Client: The target is a cation transporter from Oceanospirillales, possibly just one domain: MNRLEISALEAMTHIDKVTVHSLERMIYQVTLQLDGTTVMLTDAQGKPARFNHTDQIRELLHNARIEKAVMLLPTTFDEMIGRPALTEKTNCEILLGWK

The starting antibody Fv, numbered sequentially along each chain, is: VH: QVQLVQSGAEVKKPGSSVKVSCKASGGSFNYLLISWVRQAPGQGLEYLGWIDTYDGNTKYNEKFKGRVTITADKSTSTAYMELSSLRSEDTAVYYCARSYLLRETGYILSFYWGQGTMVTVSS VL: DVVMTQSPLSLPVTLGQPASISCRSSQSLLHSNGDNLLYWFQQRPGQSPRRLIYKASNRASGVPDRFSGSGSGTDFTLKISRVEAEDVGVYYCMQFLGYRFTFGQGTKLEIK

Predicted structure:
Amino acid sequence: MNRLEISALEAMTHIDKVTVHSLERMIYQVTLQLDGTTVMLTDAQGKPARFNHTDQIRELLHNARIEKAVMLLPTTFDEMIGRPALTEKTNCEILLGWK
Amino acid sequence: QVQLVQSGAEVKKPGSSVKVSCKASGGSFNYLLISWVRQAPGQGLEYLGWIDTYDGNTKYNEKFKGRVTITADKSTSTAYMELSSLRSEDTAVYYCARSYLLRETGYILSFYWGQGTMVTVSS
Amino acid sequence: DVVMTQSPLSLPVTLGQPASISCRSSQSLLHSNGDNLLYWFQQRPGQSPRRLIYKASNRASGVPDRFSGSGSGTDFTLKISRVEAEDVGVYYCMQFLGYRFTFGQGTKLEIK
Repeated sequence: MNRLEISALEAMTHIDKVTVHSLERMIYQVTLQLDGTTVMLTDAQGKPARFNHTDQIRELLHNARIEKAVMLLPTTFDEMIGRPALTEKTNCEILLGWK
Repeated sequence: QVQLVQSGAEVKKPGSSVKVSCKASGGSFNYLLISWVRQAPGQGLEYLGWIDTYDGNTKYNEKFKGRVTITADKSTSTAYMELSSLRSEDTAVYYCARSYLLRETGYILSFYWGQGTMVTVSS
Repeated sequence: DVVMTQSPLSLPVTLGQPASISCRSSQSLLHSNGDNLLYWFQQRPGQSPRRLIYKASNRASGVPDRFSGSGSGTDFTLKISRVEAEDVGVYYCMQFLGYRFTFGQGTKLEIK
């Protein structure tokens, strides 16, 4: 996956999609879709940036027009052995309304 | 929004130099790839070089090696292209363009062009 | 360096009819990630170029859906499903392999 250092966000004026990945309580990571390319936001060391509140993410993106913003909550609904409708992991998508 | 505004038209004599400016506004000047492309009358687009405003690295078209110099001034959000030892065949519109380079993959995001600067070289 | 060859160089088209422009590269533009790193630009008379297509087949923001791109590796095509008067201009393919831009020669589209 392509990576984008947080400091480079200053140059971004248009974002197709912001996806806030909720990993666990008060731990978020962010991917952006830029010109059809998905990038992971990283810290200065190139590791996925971690945020504690969505307000931190909103502030970082204040310079850009955002077409769509969503939060993904990971769901694991198949812990059962032998379930006939075993499915792939799915995420619950919530609109953030950051336009 | 994002704008690239270039300096005005120039008339130059053979053997002289020209320096064209390209001022970026609407967003940060950091983390940009500023590219220079020219177009002679009735001709196609020809790449000259680029500068990465993050680290100041440049890359030039070998055809122009030794005659083209590209610089950037972060304090004024302005990139410059200087072409030396001008000849009549250097008569062209000179464009700057801005994009963002994903260095890990070589992908180019965004691509916006300035309005162009006519440089006429005549004796 | 990667040589970009366009055909045709001149393309007269009847208004409302389809148009097709070919671009061939001397090296594969297929990235290991599966994307083809080829770009199409439109230059209307007297204007700066604007981006039409990125990564061979994706329309840039604000580009009408009558424009489409296709192809892979070394052979690429830009199509206009129904040519309109505003489509008059020169079309260029471009690549950025090895961190150097090269352009095709351009295809001049005009209404006959």

Consultant: Every structure and binding outcome here is predicted, and none is measured.

Client: The first step makes two heavy chain (HC) substitutions, Ser28 to Thr and Leu102 to Ile. Ser28, in CDR-H1, hydrogen-bonds with target Glu10, while Leu102, in CDR-H3, rests against target Asn2 and Val39. Would this be a stronger or a weaker candidate?

Consultant: Weaker, the predictions suggest, so the starting design remains the baseline. The variant cannot be placed reliably on the target, and neither substitution can be singled out.

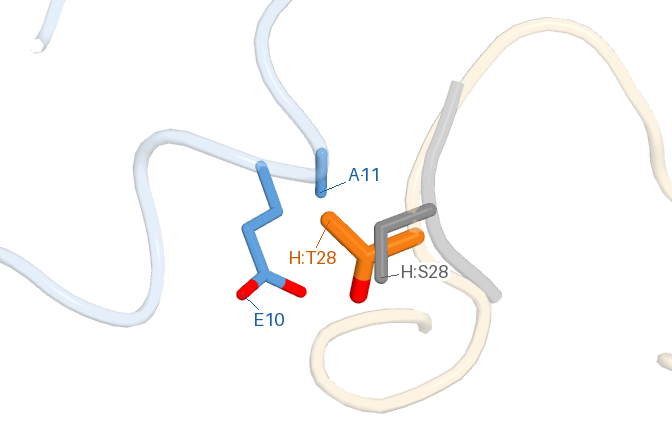
HC Ser28 to Thr, overlaid on the earlier pose, with the old side chain gray, the new one orange, and target Glu10 and Ala11 blue. Here and below, any dashes link polar atoms that lie close in one sampled model; the text follows the consensus of the predictions, so the two can differ.

Client: HC Ser110, in CDR-H3, hydrogen-bonds through its backbone to target Asp35. If we change it to Gln, do we lose affinity?

Consultant: No, predicted affinity rises greatly, and this becomes the baseline. Gln keeps that bond, lies against target Met12 and His14, and hydrogen-bonds to Thr13 and the backbones of Thr13 and His14. HC Tyr112 also engages Thr13, though HC Ser28 and Thr105 lose hydrogen bonds. The longer side chain probably brings its amide to a target loop that Ser cannot reach.

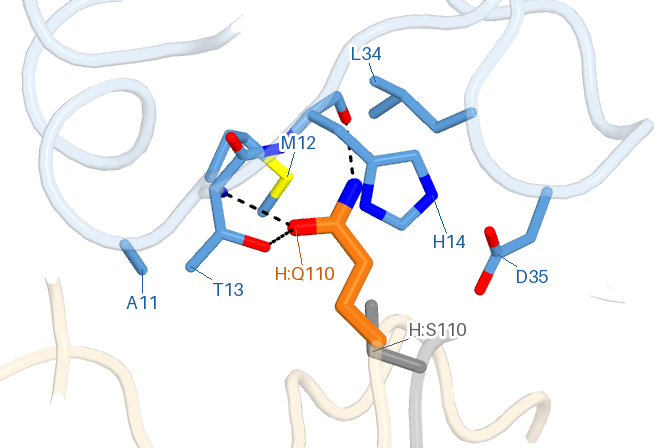
HC Ser110 to Gln, with target Met12, Thr13, His14 and Asp35.

Client: HC Tyr31, in CDR-H1, touches Ser7 and Ala8 on the target helix and hydrogen-bonds to Ser7. Does Tyr31 to Gln enhance binding?

Consultant: No, modelled binding is about unaltered, and Tyr stays. Gln meets target Leu4 and bonds to the Glu5 backbone. New contacts here and elsewhere may offset hydrogen bonds lost by HC Arg98 and Gln110.

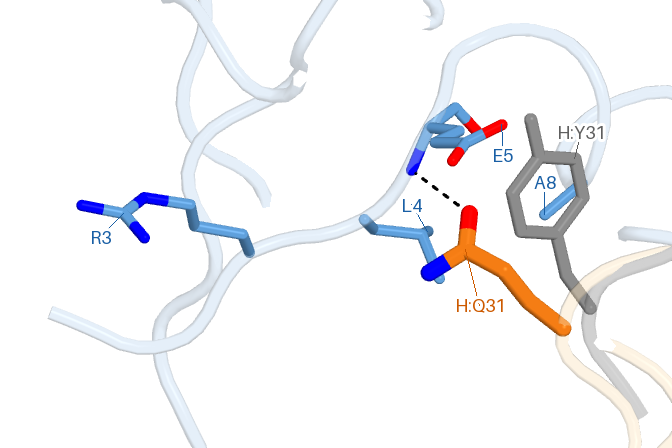
HC Tyr31 to Gln, with the old binder overlaid on the new pose, near target Leu4, Glu5 and Ala8.

Client: HC Tyr112, in CDR-H3, touches and hydrogen-bonds to target Thr13. Is the interaction likely to be reinforced by Tyr112 to Lys?

Consultant: No, it is predicted to stay much as is, so we keep Tyr. Lys finds no lasting contact, suggesting that Tyr's contacts are dispensable.

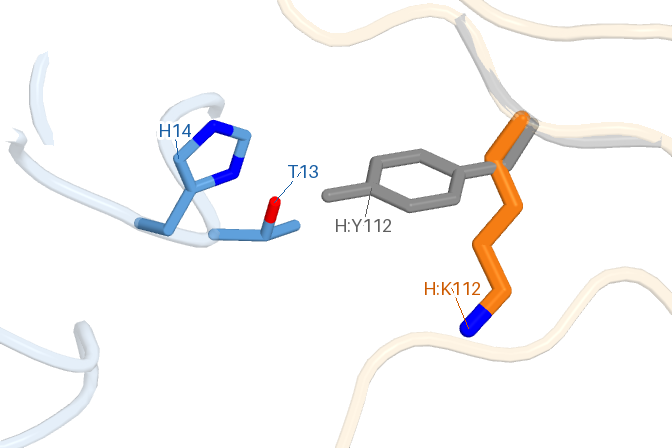
HC Tyr112 to Lys, with target Thr13 and His14.

Client: HC Gln110 engages target Met12, Thr13, His14 and Asp35. Would Gln110 to Val make a stronger or a weaker candidate?

Consultant: Far weaker, by prediction, so Gln stays. Val holds none of those contacts, and HC Tyr31 and Arg98 lose hydrogen bonds too. A short, branched, nonpolar side chain seems ill suited to this loop's polar groups.

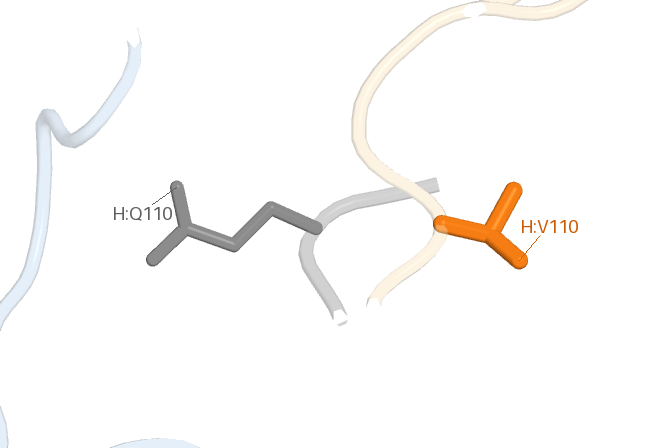
HC Gln110 to Val, with the old binder overlaid on the new pose.

Client: HC Arg98, in CDR-H3, hydrogen-bonds to the backbone of target Ala11. If we make Arg98 to Ser, do we lose affinity?

Consultant: Yes, computed affinity falls, and Arg is retained. Ser has no stable target contact, although HC Ser28 and Thr105 regain hydrogen bonds. It is probably too short to reach the Ala11 carbonyl.

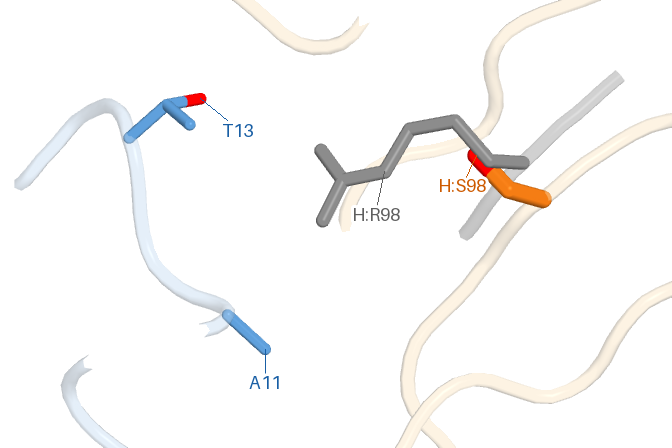
HC Arg98 to Ser, with target Ala11 and Thr13.

Client: HC Ser28 now rests against target Glu10, and HC Tyr112 bonds to target Thr13. Does pairing Ser28 to Glu with Tyr112 to Phe enhance binding?

Consultant: No, it reduces predicted binding, and neither is kept. Glu touches target Glu10 and Ala11 and forms a backbone-to-backbone bond with Glu10, while Phe loses Thr13. Repulsion between the glutamates is plausible, but the substitutions' effects are not separated.

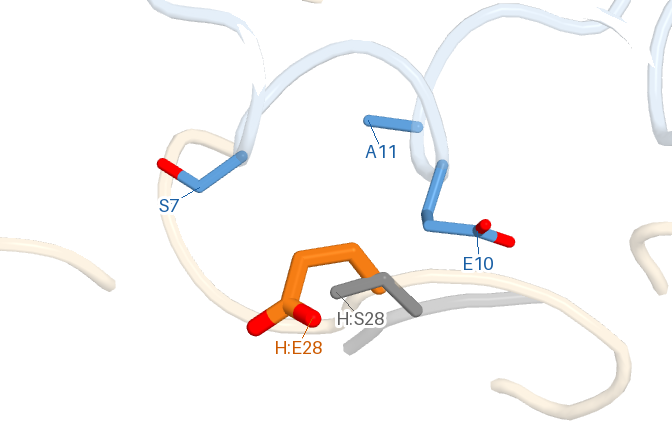
HC Ser28 to Glu, with target Ser7, Glu10 and Ala11.

Client: HC Tyr107, in CDR-H3, leans on target Thr37. Is Tyr107 to Asn likely to reinforce the interaction?

Consultant: No, little change is expected, and the baseline stands. Asn hydrogen-bonds to Thr37, apparently an even trade for the ring's packing.

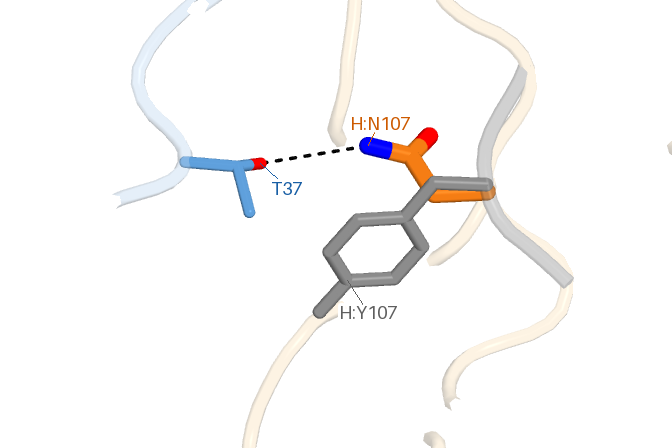
HC Tyr107 to Asn, with target Thr37.

Client: Back to HC Arg98 and its bond to the target Ala11 backbone. Would Arg98 to Tyr be stronger or weaker?

Consultant: Much weaker in the predictions, so Arg stays. Tyr makes no lasting contact, and HC Gln110 loses its hold on target Met12 and Thr13. The rigid ring may both fail to replace Arg's long, flexible hydrogen-bond donor and disturb Gln110.

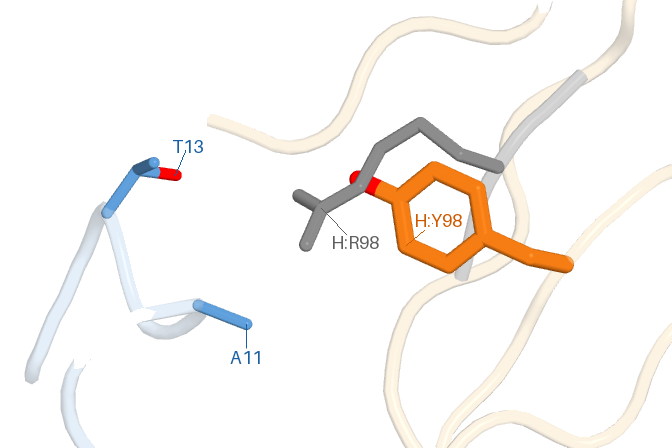
HC Arg98 to Tyr, with target Ala11 and Thr13.

Client: This step combines HC Ile108 to Leu, in CDR-H3, with light chain (LC) Ala56 to Gly, in CDR-L2. Neither original residue consistently touches the target. Do we lose affinity?

Consultant: No, we are predicted to gain it, and both enter the baseline. Neither new residue makes steady contact, so contacts do not explain the gain, and neither earns the credit alone.

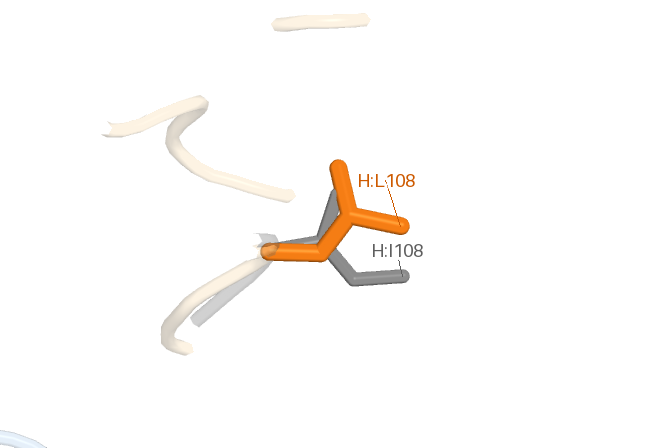
HC Ile108 to Leu, with no target residue close enough to show.

Client: LC Ala60, in CDR-L2, also lacks a regular target partner. Does Ala60 to Asp enhance binding?

Consultant: No, computed binding is essentially unaltered, and Ala stays. Asp also has no stable partner, which may be why its charge is tolerated.

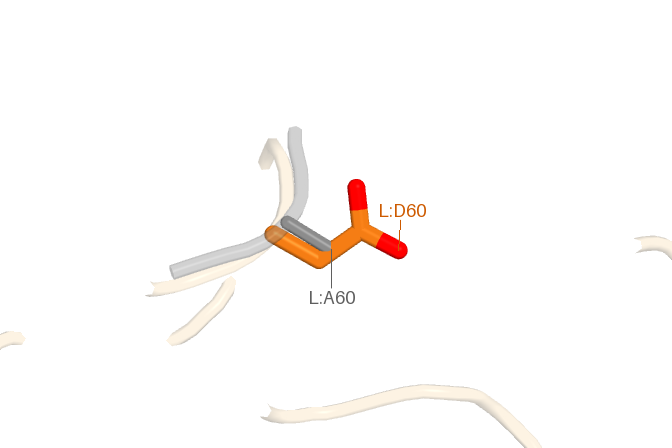
LC Ala60 to Asp, with no target residue close enough to show.

Client: LC Tyr54, in the framework, sits against target Asp35. Is the interaction likely to be reinforced by Tyr54 to Thr?

Consultant: No, it is modelled as roughly unchanged, so Tyr remains. Thr and LC Asn58 both bond to the Asp35 backbone, perhaps compensating for the missing ring.

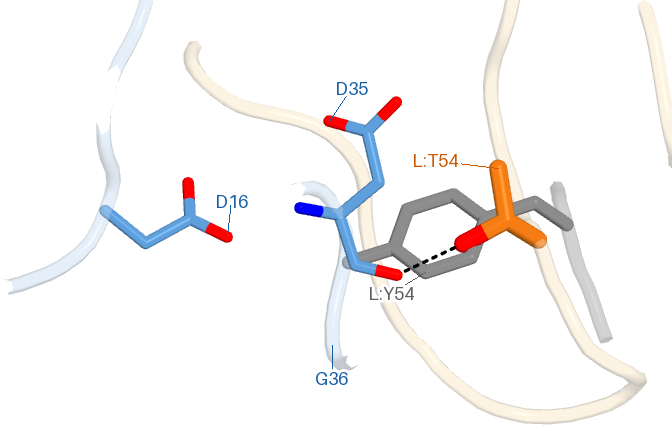
LC Tyr54 to Thr, with target Asp16, Asp35 and Gly36.

Client: HC Glu104, in CDR-H3, forms a salt bridge with target Arg3. Would Glu104 to Gln be a stronger or a weaker candidate?

Consultant: Stronger, the predictions indicate, and it joins the baseline. Gln settles against target Asn2 and Arg3 and hydrogen-bonds to the Arg3 backbone. That fit may outweigh the salt bridge because a neutral amide sheds water more easily than a carboxylate.

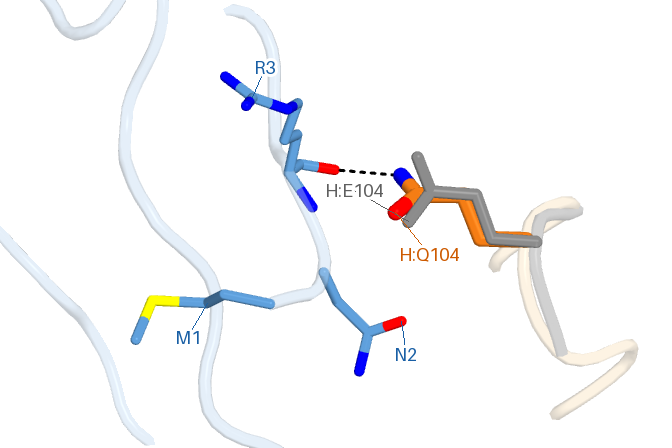
HC Glu104 to Gln, with target Met1, Asn2 and Arg3.

Client: LC Ser61, in CDR-L2, touches target His14. If we make Ser61 to Tyr, do we lose affinity?

Consultant: No, predicted affinity holds about level, and Ser stays. Tyr keeps His14, reaches target Arg65 and Glu67, and hydrogen-bonds to Arg65. The contacts do not explain why this broader footprint brings no gain.

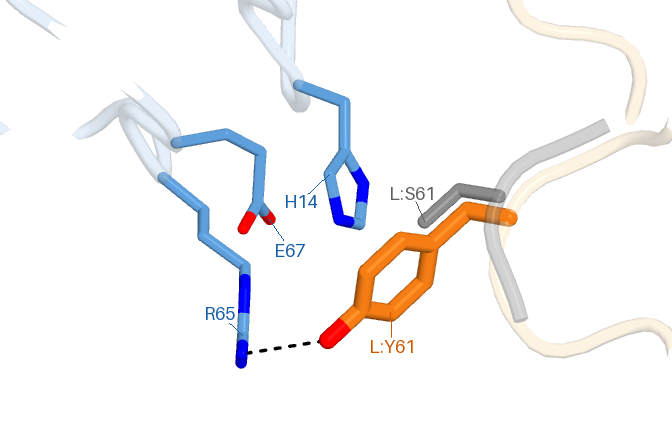
LC Ser61 to Tyr, with target His14, Arg65 and Glu67.

Client: HC Ser28 still lies against target Glu10. Does Ser28 to Thr alone enhance binding?

Consultant: No, expected binding is about the same, and Ser is kept. Thr, similarly small and polar, retains the contact and adds a hydrogen bond to Glu10. This casts suspicion on HC Leu102 to Ile in the first step, although the baseline differs.

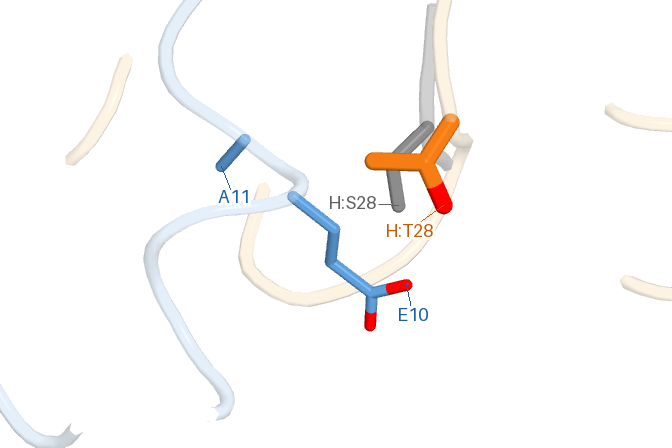
HC Ser28 to Thr, with target Glu10 and Ala11.

Client: HC Leu32, in CDR-H1, only grazes target Ala11. Is Leu32 to Phe likely to reinforce the interaction?

Consultant: No, it is predicted to undermine it severely, so Leu stays. Phe does pack against Ala11, which leaves the loss unexplained. Its bulk may crowd the neighbouring binder loops.

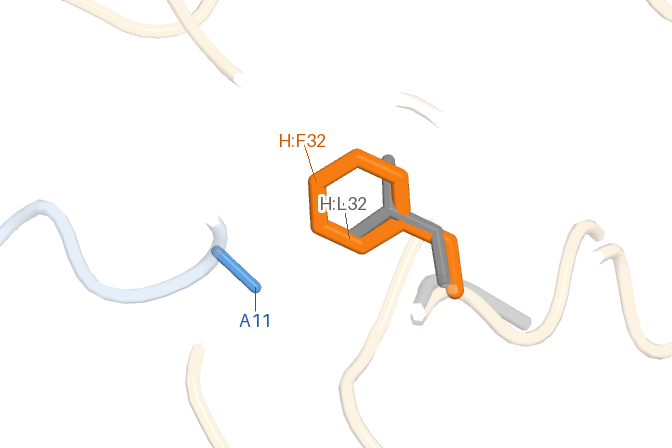
HC Leu32 to Phe, with target Ala11.

Client: HC Gln110 touches target Met12 and bonds to Thr13, His14 and Asp35. Would Gln110 to Thr be stronger or weaker?

Consultant: Far weaker, as modelled, and Gln remains. Only the backbone bond to Asp35 survives. Ser, Val and Thr all trail Gln, suggesting that this position needs reach as well as polarity.

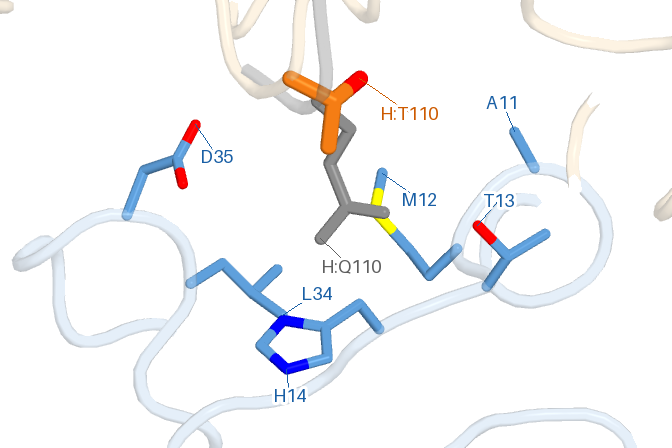
HC Gln110 to Thr, with target Met12, Thr13, His14 and Asp35.

Client: Which design is best overall?

Consultant: The one combining HC Glu104 to Gln, Ile108 to Leu and Ser110 to Gln with LC Ala56 to Gly. It has a confidently modelled interface and is predicted to bind far better than the start: VH: QVQLVQSGAEVKKPGSSVKVSCKASGGSFNYLLISWVRQAPGQGLEYLGWIDTYDGNTKYNEKFKGRVTITADKSTSTAYMELSSLRSEDTAVYYCARSYLLRQTGYLLQFYWGQGTMVTVSS VL: DVVMTQSPLSLPVTLGQPASISCRSSQSLLHSNGDNLLYWFQQRPGQSPRRLIYKGSNRASGVPDRFSGSGSGTDFTLKISRVEAEDVGVYYCMQFLGYRFTFGQGTKLEIK

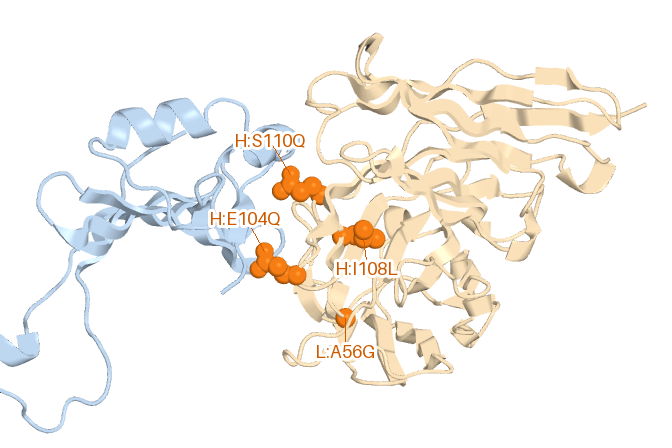
The final complex, with the target pale blue, the binder pale orange and the substituted side chains as orange spheres.

Client: What does this target want from a binder?

Consultant: The predictions favor long polar side chains that reach its backbone: HC Gln110 at target Thr13 and His14, HC Arg98 at Ala11, and neutral HC Gln104 at Arg3. They also favor HC Leu108 and LC Gly56 as a pair. HC Tyr100 and Leu109 supply hydrophobic packing, and LC Arg51 and Lys55 engage target Asp35 to Thr37, though no step tests those four.

HC positions 31, 107 and 112 and LC positions 54, 60 and 61 tolerate the single substitutions tried, without predicted gain. The predictions argue for keeping HC 28 small and, tentatively, Leu at HC 102, and for avoiding short side chains at HC 110, Ser or Tyr at HC 98, and Phe at HC 32.